# Sequence and contact changes in an antibody Fv directed at a bacterial transhydrogenase

## 1. The starting design and how it sat

The target was the proton-translocating NAD(P)(+) transhydrogenase of a Gammaproteobacteria bacterium, or possibly one domain of it. The binder was an antibody Fv, a paired heavy-chain and light-chain variable region. Structures and outcomes alike were computed: every change in binding reported here is a prediction, and none was measured.

Target sequence: MQIFFPKEETNEIRATILPEVAKKFIDLGIEVSVETGLGDKVFVSDDLYAQAGAKICNDSNEALSGADIVCKINKPSSNQVALLKKNAIFVSFLDPFNEERTSF

Starting design: VH: EVQLVESGGGLVKPGGSLKLSCAASGFTFSSFKTSWVRQSPEKRLEWVAEVGTYTGKIYYPDTLTGRFTISRDNAKNTLYLEMTSLRSEDTAMYYCASERSRDKYWGQGTLVTVSA VL: DIVMTQSPSSLAVSVGEKVTMSCRSSQSLYYDFLGILFLAWFQQKPGQSPKMLIYWASKRASGVPDRFTGSGSGTDFTLTISSVQAEDLAVYYCKQDLLPKTFGGGTKLEIK

In silico complex, binder last:
């Protein structure tokens, strides 16, 4: 099973996942990929995600089309939704008080 | 055509060793998780070992740790299982399996018989 | 390790009959954050390797006929064949997909 974490929009300062949590998924046997620069605004380098066992993806469209689960803080764009494969799940955290964890 | 072909099985005495191989073709081997799954004469299935894709992280069940070693050579598209200190309960058909997301491929198996 | 228990161990039915078989896990396979049940069903026909029928408890794999339906929640799962065909003679296994991966003991389906 593959989970992809795309980079958030420029005005988003949070990261969806940190390397420690990514490692917990990977230890369960879940494959994790993160878009390059996901942790930049929280000062977490791509190398720290890679050391946790995550794949660093430079092509977000390829990663979206291959993922079983896509997880973001903010809502997906129409282009992102259009790339999802059949039965893919999109999970989003619109704000800390209102979470949505199902496909759109 | 996707193929996984296991080899290296045979008859071995208790305490002996064998090295199994799985040759892969017809898909991007390096992008798939690969594993060994065995099936006992009683038809019970057991996951024996697995190699992840990106870091090559290796997983074993606690009961088999120390006797079995999985390894992977992406340049040769080959998965290996080295088995040592073999016991009669290790008698099984050993399958090579590869998976990525919803794509799951299995070989035909290679038989290992551990008998005095 | 998560123990997977299947029942019945075997059953025999006629072509066209409905078959239901069950699988229970020793702990919940539901991961609320992901919204996924980590349960798959496999079919093994005589002399063949296993083939995935169902993933995420209820999703049919590519090319799997509509007569195969997976359902369940938490720890209790069911595979149903709505109208059994002669080619459905096989052993059916459930598997939980987390590490260490574990299988149920299987349900042997025979055709009368």
């Amino acid at each position: 099973m593959q989970i992809f974490f795309p980079k958030e929009e420029t005005n988003e300062i949070r990261a969806t996942i940190l390397p420690e949590v990514a490692k917990k998924f990977i230890d369960l046997g879940i494959e994790v990929s993160v878009e390059t620069g996901l942790g930049d605004k929280v000062f977490v380098s791509d190398d720290l995600y890679a050391q946790a066992g995550a794949k660093i993806c430079n092509d977000s469209n390829e990663a979206l089309s291959g993922a079983d689960i896509v997880c973001k803080i903010n809502k997906p764009s129409s282009n992102q939704v259009a790339l999802l494969k059949k039965n893919a799940i999109f999970v989003s955290f619109l704000d800390p008080f209102n979470e949505e964890r199902t496909s759109f | 055509e996707v193929q996984l072909v296991e080899s290296g099985g045979g008859l071995v005495k208790p305490g002996g060793s064998l090295k199994l191989s799985c040759a892969a073709s017809g898909f991007t081997f390096s992008s798939f998780k690969t594993s060994w799954v065995r099936q006992s004469p009683e038809k019970r299935l057991e996951w024996v070992a697995e190699v992840g894709t990106y870091t090559g992280k290796i997983y074993y069940p606690d009961t088999l740790t120390g006797r079995f070693t999985i390894s992977r050579d992406n340049a040769k598209n080959t998965l290996y299982l080295e088995m040592t200190s073999l016991r009669s309960e290790d008698t099984a058909m050993y399958y090579c399996a590869s998976e990525r997301s919803r794509d799951k491929y299995w070989g035909q198996g290679t038989l290992v018989t551990v008998s005095a | 390790d998560i123990v997977m228990t299947q029942s019945p161990s075997s059953l025999a039915v006629s072509v066209g009959e409905k078959v239901t078989m069950s699988c229970r896990s020793s702990q919940s396979l539901y991961y609320d954050f992901l919204g996924i049940l980590f349960l798959a069903w496999f079919q093994q026909k005589p002399g063949q390797s296993p083939k995935m029928l169902i993933y995420w408890a209820s999703k049919r794999a590519s090319g799997v006929p509509d007569r195969f339906t997976g359902s369940g929640s938490g720890t209790d799962f069911t595979l149903t064949i709505s109208s059994v065909q002669a080619e459905d003679l096989a052993v059916y296994y459930c598997k939980q997909d987390l590490l260490p991966k574990t299988f149920g003991g299987g349900t042997k389906l025979e055709i009368k």

Residues are numbered sequentially along each chain as shown, not by an antibody scheme.

In the modelled complex, the heavy chain covered a polar, charged edge of the target. Heavy-chain T53 and Y54 met target E31, and Y54 also formed a hydrogen bond with target Q2 and lay against K55. Heavy-chain K57 formed a salt bridge with target D27, although target K23, of like charge, was close by. Heavy-chain K33 and Y59 bonded to the target backbone at G29 and I26. In the third heavy-chain loop, R102 paired with target D68 but sat near the like-charged K85.

The light chain covered a greasier surface. Its F33, L34, I36, F38 and W56 lay among target residues that included M1, I3, F25, I69, I89 and F93, while L99 met L28 and G29 and D32 formed a salt bridge with R101. This design was the first current lead.

## 2. Heavy-chain T53N, Y54D and Y59F with light-chain Y55N

What the variant bearing heavy-chain T53N, Y54D and Y59F and light-chain Y55N did to predicted binding, relative to the current lead, was to reduce it greatly. The lead was kept.

Before the change, T53 and Y54 both contacted target E31, Y54 also reached Q2 and K55, Y59 held the backbone of I26, and light-chain Y55 formed a hydrogen bond with N87. The variant could not be placed reliably on the target, so its new contacts cannot be read. One plausible contributor was Y54D, which would bring a negative charge towards the negative E31, but the four replacements were not separated.

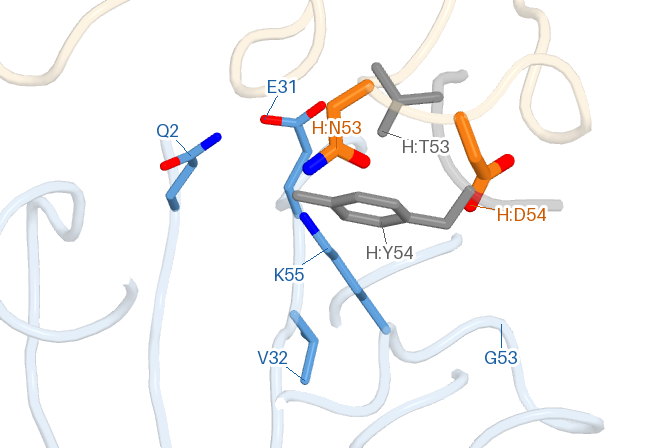
Close-up of heavy-chain Y54D and T53N, with target residues Q2, E31, V32, G53 and K55; the old side chains are gray, the new ones orange and the target's residues blue. Only one of the repeated predictions is pictured each time, with dashes for its possible hydrogen bonds; the text follows the consensus of the predictions, so the two can differ.

## 3. Light-chain K101Y

Scoring light-chain K101Y suggested better binding to the target, and this variant became the current lead.

Light-chain K101, in the third light-chain loop, had made no lasting contact with the target. The replacement tyrosine did little more, only grazing target G29. Elsewhere, light-chain Y31 now rested against target F25 and L28, while heavy-chain K33 lost its packing against E31. The predicted gain belonged to K101Y, the only replacement made, but its own contacts were too slight to explain it.

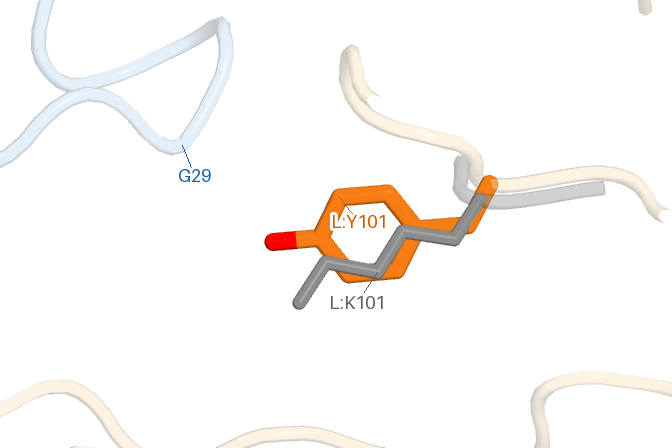
Close-up of light-chain K101Y, with target residue G29.

## 4. Heavy-chain Y54I

The predicted affinity of the heavy-chain Y54I variant probably sank below that of the current lead, which was therefore retained.

Y54, in the second heavy-chain loop, had formed a hydrogen bond with target Q2 and packed against E31 and K55. Isoleucine kept the packing but lost the bond to Q2. The backbone at heavy-chain 53 and 54 gained hydrogen bonds to E31, which evidently did not compensate in the prediction. Isoleucine lacks both the hydroxyl and the aromatic ring of tyrosine, and this variant alone could not show which loss mattered.

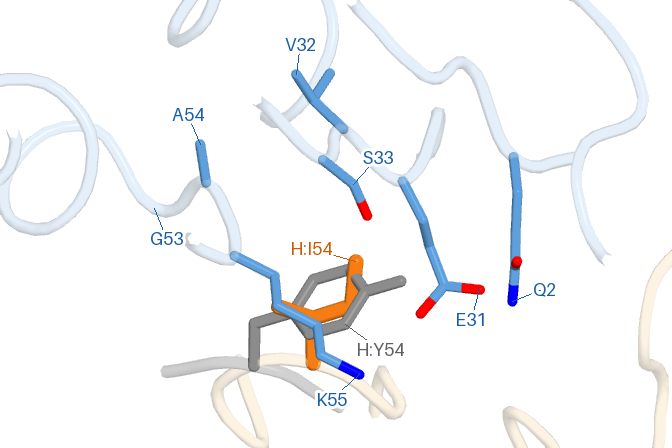
Close-up of heavy-chain Y54I, with target residues Q2, E31, V32, S33, G53, A54 and K55.

## 5. Heavy-chain Y54V, E99L and R102T with light-chain I36L

The binder bearing heavy-chain Y54V, E99L and R102T and light-chain I36L was predicted to engage the target far less tightly than the current lead did. The lead stood.

Valine at heavy-chain 54 kept contact with target K55 but lost Q2 and the packing on E31. Heavy-chain R102 had formed a salt bridge with D68 and hydrogen bonds to the backbone of K86 and N87; threonine left only a faint contact with D68. Leucine at heavy-chain 99 touched M1 as lightly as glutamate had, and light-chain L36 made looser contacts than I36 around M1, I69 and I89. Smaller side chains at 54 and 102 probably left contacts unfilled, but the share of each replacement is unknown.

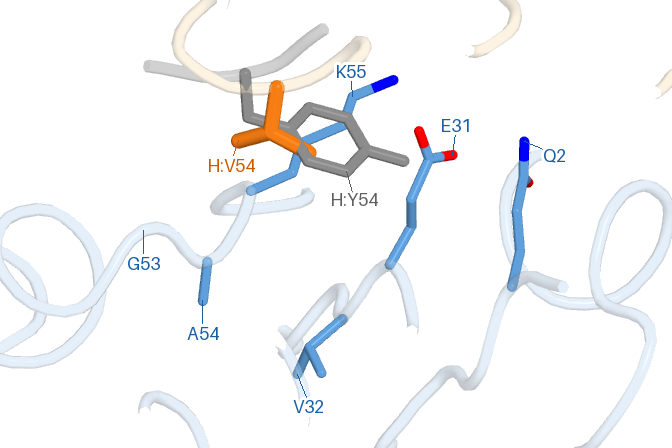
Close-up of heavy-chain Y54V, with target residues Q2, E31, V32, G53, A54 and K55.

## 6. Heavy-chain Y54F and R102L

Introducing heavy-chain Y54F and R102L together gave a predicted improvement in binding, and the pair was carried forward in a new current lead.

Phenylalanine at heavy-chain 54 gave up the hydrogen bond to target Q2 but packed against Q2, E31, V32, S33 and K55, and its backbone bonded to E31. Leucine at 102 lost the salt bridge with D68 and the bonds near K86 and N87, yet it lay against M1 and D68 and no longer placed a positive charge near K85. Heavy-chain E99 also gained a hydrogen bond to the backbone of M1. The broader aromatic packing at 54 is a reasonable explanation, though the two replacements were not tested apart.

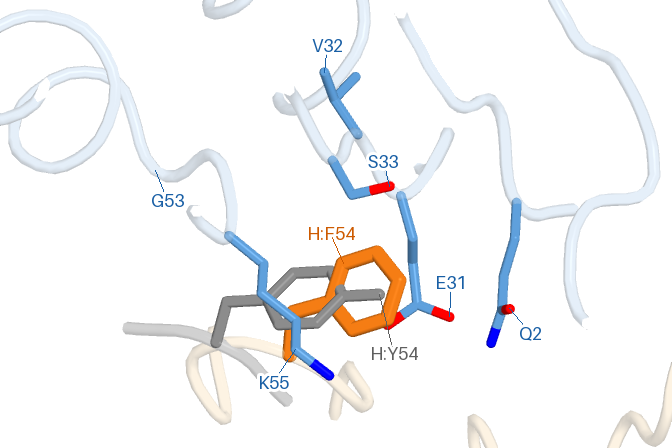
Close-up of heavy-chain Y54F, with target residues Q2, E31, V32, S33, G53 and K55.

## 7. Heavy-chain G52A

Against the target, the heavy-chain G52A variant was predicted to perform on par with the current lead, and it was not adopted.

Both glycine and alanine at this position, in the second heavy-chain loop, only brushed target E31. Neighbouring F54 lost its backbone bond to E31 and its packing on S33, while light-chain L34 exchanged packing on I69 for a backbone bond to R101. The added methyl group was small and found no new partner, in keeping with the level result.

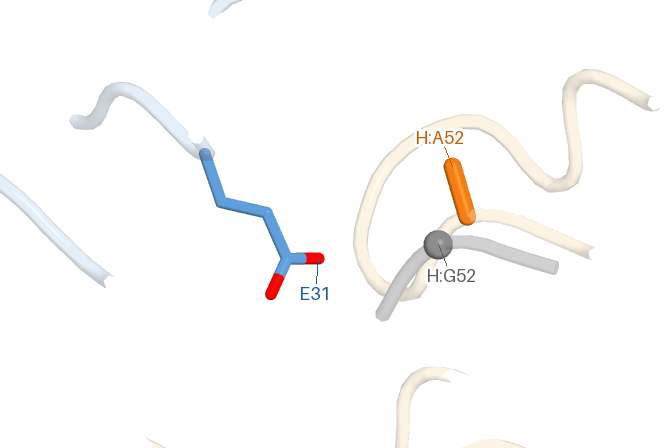
Close-up of heavy-chain G52A, with target residue E31.

## 8. Heavy-chain L102F with light-chain G35A, I36E and L98F

What the variant bearing heavy-chain L102F and light-chain G35A, I36E and L98F did to predicted binding, relative to the current lead, was to reduce it greatly. The lead was unchanged.

Heavy-chain L102 had packed against target M1 and D68, light-chain I36 against I69, and light-chain L98 against L28 and I30; light-chain G35 had only skimmed R101. As the variant had no dependable placement, none of the new side chains can be assigned contacts. I36E would set a charged group against the greasy I69, a likely source of trouble, but the other three replacements cannot be cleared.

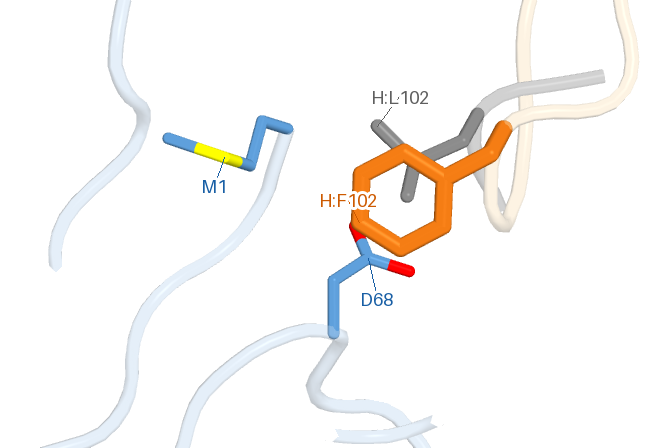
Close-up of heavy-chain L102F, the variant laid onto the earlier design's pose, with target residues M1 and D68.

## 9. Heavy-chain F54V

Scoring heavy-chain F54V suggested poorer binding to the target, and the phenylalanine was kept.

F54 had spread across target Q2, E31, V32, S33 and K55, with a backbone bond to E31. Valine retained only the packing against K55. Light-chain L34 gained a backbone bond to target R101, which did not make up the difference in the prediction. Because this replacement stood alone, the decline can be assigned to position 54, where the smaller, non-aromatic side chain probably covered too little of the target.

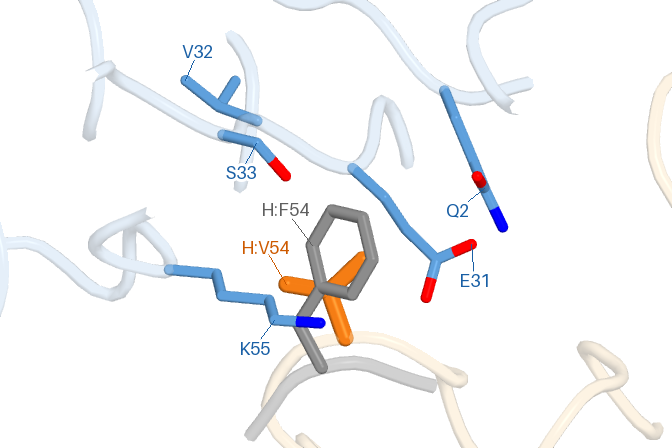
Close-up of heavy-chain F54V, with target residues Q2, E31, V32, S33 and K55.

## 10. Heavy-chain E99W

The predicted affinity of the heavy-chain E99W variant probably sank below that of the current lead, which stayed in place.

E99, in the third heavy-chain loop, had formed a hydrogen bond to the backbone of target M1. The tryptophan made no lasting contact with the target at all. The likely reason is the loss of that polar link, which the large aromatic side chain did not replace.

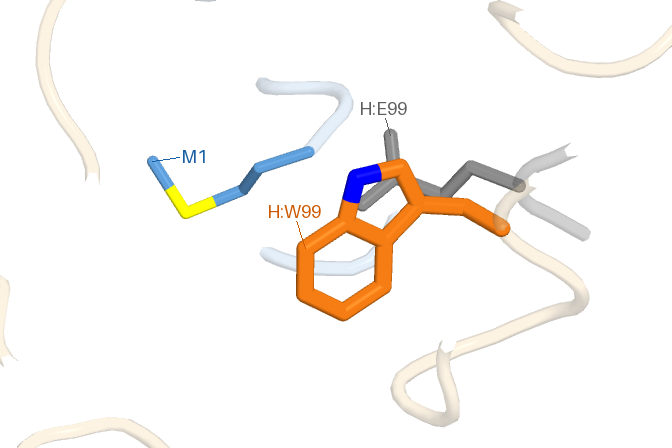
Close-up of heavy-chain E99W, with target residue M1.

## 11. Light-chain Y31L

The binder bearing light-chain Y31L was predicted to engage the target more tightly than the current lead did, and it took over that role.

Y31, in the first light-chain loop, had packed against target F25, and leucine did the same. Two contacts elsewhere disappeared: heavy-chain T55 on G53 and light-chain L98 on I30. A greasy leucine suits a greasy phenylalanine, but the listed contacts do not show why it should have surpassed tyrosine.

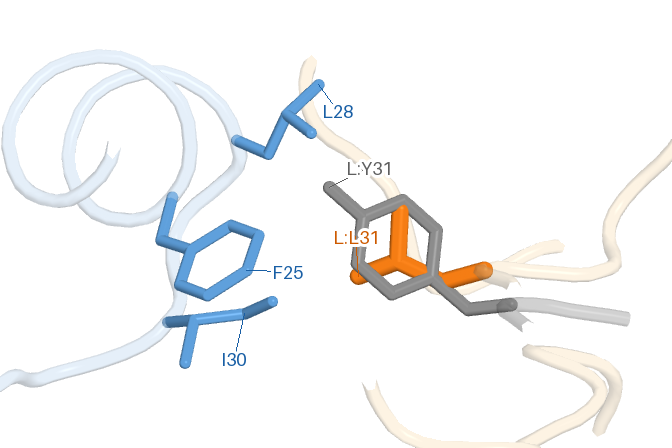
Close-up of light-chain Y31L, with target residues F25, L28 and I30.

## 12. Heavy-chain G52A, T53A and T55S with light-chain F33L

Introducing heavy-chain G52A, T53A and T55S together with light-chain F33L gave a predicted improvement in binding, and all four entered the current lead.

Heavy-chain A53 lost the side-chain hydrogen bond to target E31 but kept the backbone one. S55 packed against G53, which T55 had only skimmed, and A52 still made slight contact with E31. Light-chain L33 kept F25 but gave up F5, C71 and F93. Heavy-chain S31 and F32 both gained contact with Q2. G52A had been neutral alone in an earlier lead, but the gain could not be divided among the four, and the mixture of lost and gained contacts does not clearly explain it.

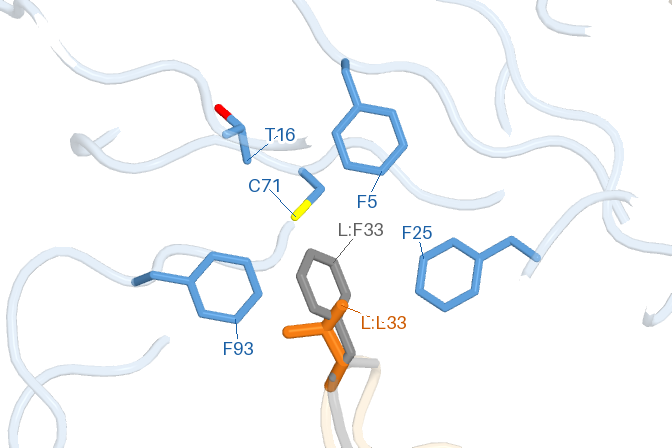
Close-up of light-chain F33L, with target residues F5, T16, F25, C71 and F93.

## 13. Heavy-chain S31K with light-chain Y55W

Against the target, the variant with heavy-chain S31K and light-chain Y55W was predicted to perform on par with the current lead, so neither replacement was kept.

Heavy-chain K31 preserved the backbone bond to target Q2 and added a salt bridge with E62, as opposite charges would allow. Light-chain W55 packed against N87, where Y55 had made only light contact. In exchange, heavy-chain F32 lost its packing on Q2, and Y59 lost its hydrogen bond to, and packing on, D27. These losses may have offset the gains.

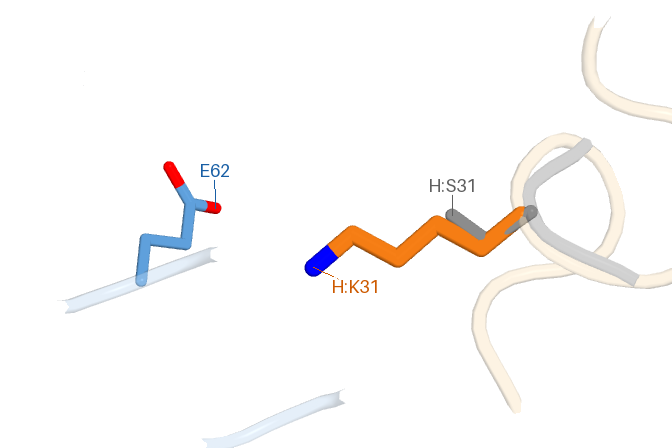
Close-up of heavy-chain S31K, with target residue E62.

## 14. Heavy-chain S101G

What the heavy-chain S101G variant did to predicted binding, relative to the current lead, was essentially nothing, and the serine remained.

S101 had formed a hydrogen bond with target K85. Glycine, without a side chain to make that bond, kept only faint contact with D68 and K85. The level result suggests that the bond contributed little in the prediction.

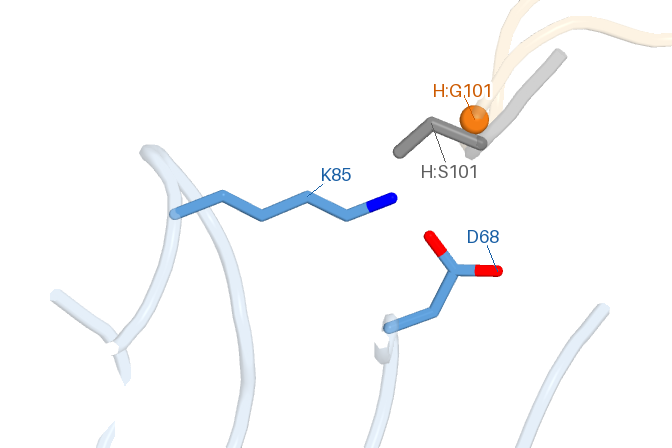
Close-up of heavy-chain S101G, with target residues D68 and K85.

## 15. Light-chain L33Y

Scoring light-chain L33Y suggested unchanged binding to the target, and the leucine was retained.

L33 had packed against target F25. Tyrosine covered F5, F25 and F93 and formed a hydrogen bond to the backbone of T16, while neighbouring light-chain L34 lost its contact with F25. The larger aromatic side chain therefore brought more contacts without a predicted benefit, perhaps partly because of the loss at L34.

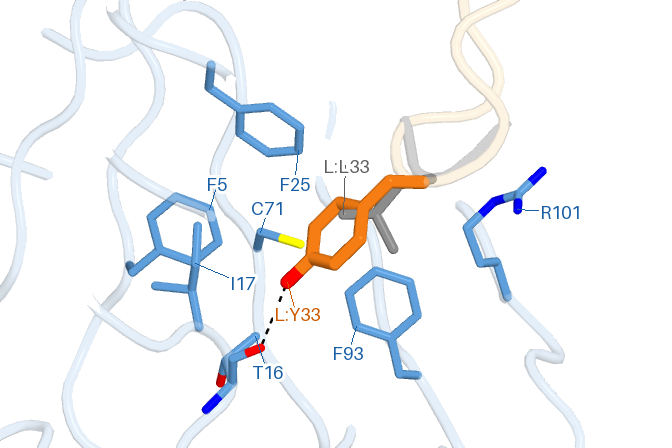
Close-up of light-chain L33Y, with target residues F5, T16, I17, F25, C71, F93 and R101.

## 16. Heavy-chain F54Y with light-chain D97W

The predicted affinity of the variant with heavy-chain F54Y and light-chain D97W probably sank below that of the current lead, which was kept.

Tyrosine at heavy-chain 54 regained a hydrogen bond to target Q2 and kept most of the packing, losing only S33. Light-chain W97 skimmed L28 much as D97 had. The restored hydroxyl thus brought no visible advantage, but the contacts do not account for the decline, and either replacement could have caused it.

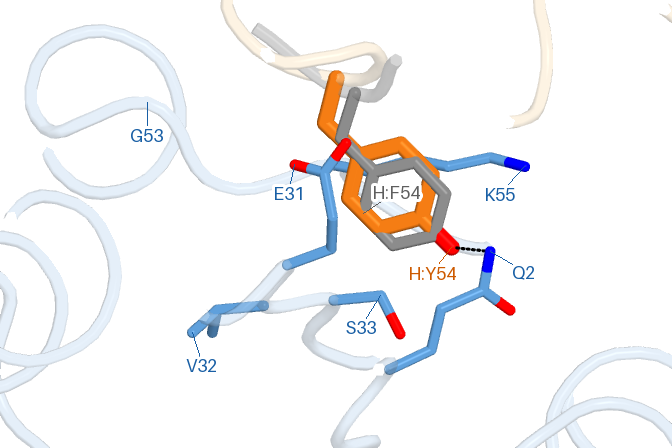
Close-up of heavy-chain F54Y, with target residues Q2, E31, V32, S33, G53 and K55.

## 17. Light-chain G35Y

The binder bearing light-chain G35Y was predicted to engage the target as tightly as the current lead did, and the glycine was kept.

G35 had only grazed target R101, whereas tyrosine packed against E99. That new contact, with an aromatic ring against a charged residue, seems to have been worth little in the prediction.

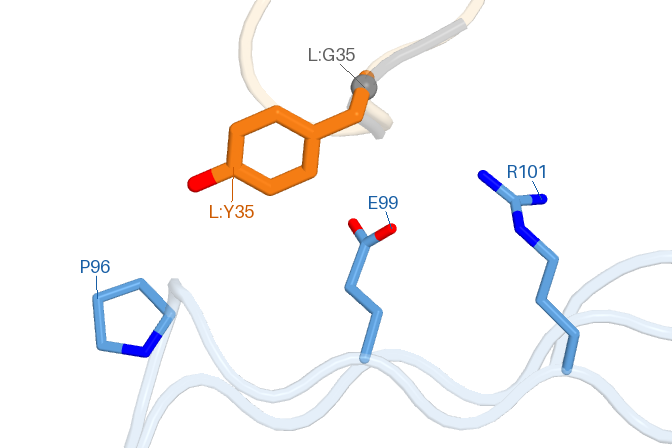
Close-up of light-chain G35Y, with target residues P96, E99 and R101.

## 18. The final design

The best design overall was the lead established by heavy-chain G52A, T53A and T55S with light-chain F33L, built on the earlier K101Y, Y54F, R102L and Y31L. It was predicted to bind far better than the starting design, and its modelled interface was confident.

Final design: VH: EVQLVESGGGLVKPGGSLKLSCAASGFTFSSFKTSWVRQSPEKRLEWVAEVAAFSGKIYYPDTLTGRFTISRDNAKNTLYLEMTSLRSEDTAMYYCASERSLDKYWGQGTLVTVSA VL: DIVMTQSPSSLAVSVGEKVTMSCRSSQSLYLDLLGILFLAWFQQKPGQSPKMLIYWASKRASGVPDRFTGSGSGTDFTLTISSVQAEDLAVYYCKQDLLPYTFGGGTKLEIK

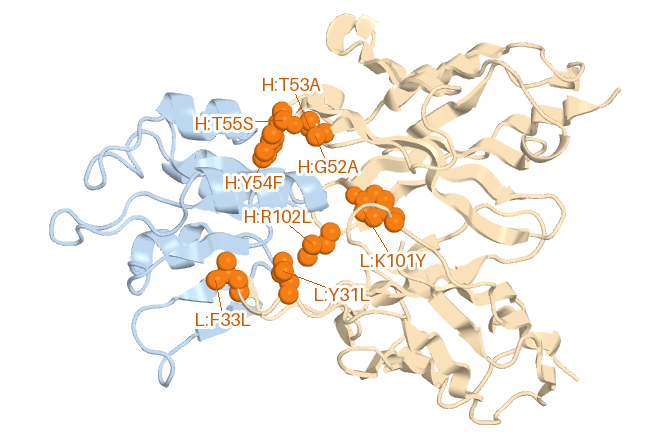
The whole final complex, with the target pale blue, the binder pale orange and the side chains that differ from the start shown as orange spheres.

## 19. What this target wants from a binder

The clearest lesson concerned heavy-chain position 54, which faces target Q2, E31, V32, S33 and K55. The predictions favor a broad aromatic side chain there. Isoleucine and valine each lowered predicted binding when tested alone. Phenylalanine seems preferable to tyrosine, though both comparisons included a second replacement. Aspartate appeared only in a failed group, and its charge near E31 is a reason for caution.

At heavy-chain 99, the predictions favor glutamate, which can bond to the backbone of target M1; tryptophan alone was worse. At heavy-chain 102, leucine came in with an improving pair, so the original arginine's salt bridge with D68 was evidently not indispensable. Threonine and phenylalanine occurred there only in failed groups and remain unresolved.

The light chain needs greasy side chains against target F25, I69 and their neighbours. Leucine at 31 was favored on its own, while leucine and tyrosine at 33 were predicted to be equivalent. A charge at 36, facing I69, is best avoided, although I36E was never tested alone. Tyrosine at 101 was favored for reasons the contacts do not reveal.

Heavy-chain K57, paired with target D27, and K33 and Y59, which bond to the target backbone, also appear to anchor the final interface. K57 and K33 were never varied, and Y59 was changed only within a failed group, so their importance is inferred from contacts alone. Finally, extra contacts did not guarantee a gain: the added salt bridge at heavy-chain 31 and the larger side chains at light-chain 33 and 35 brought no predicted benefit. For this target, the predictions favor keeping the aromatic contact at heavy-chain 54 and the greasy light-chain surface before adding new contacts at the edges.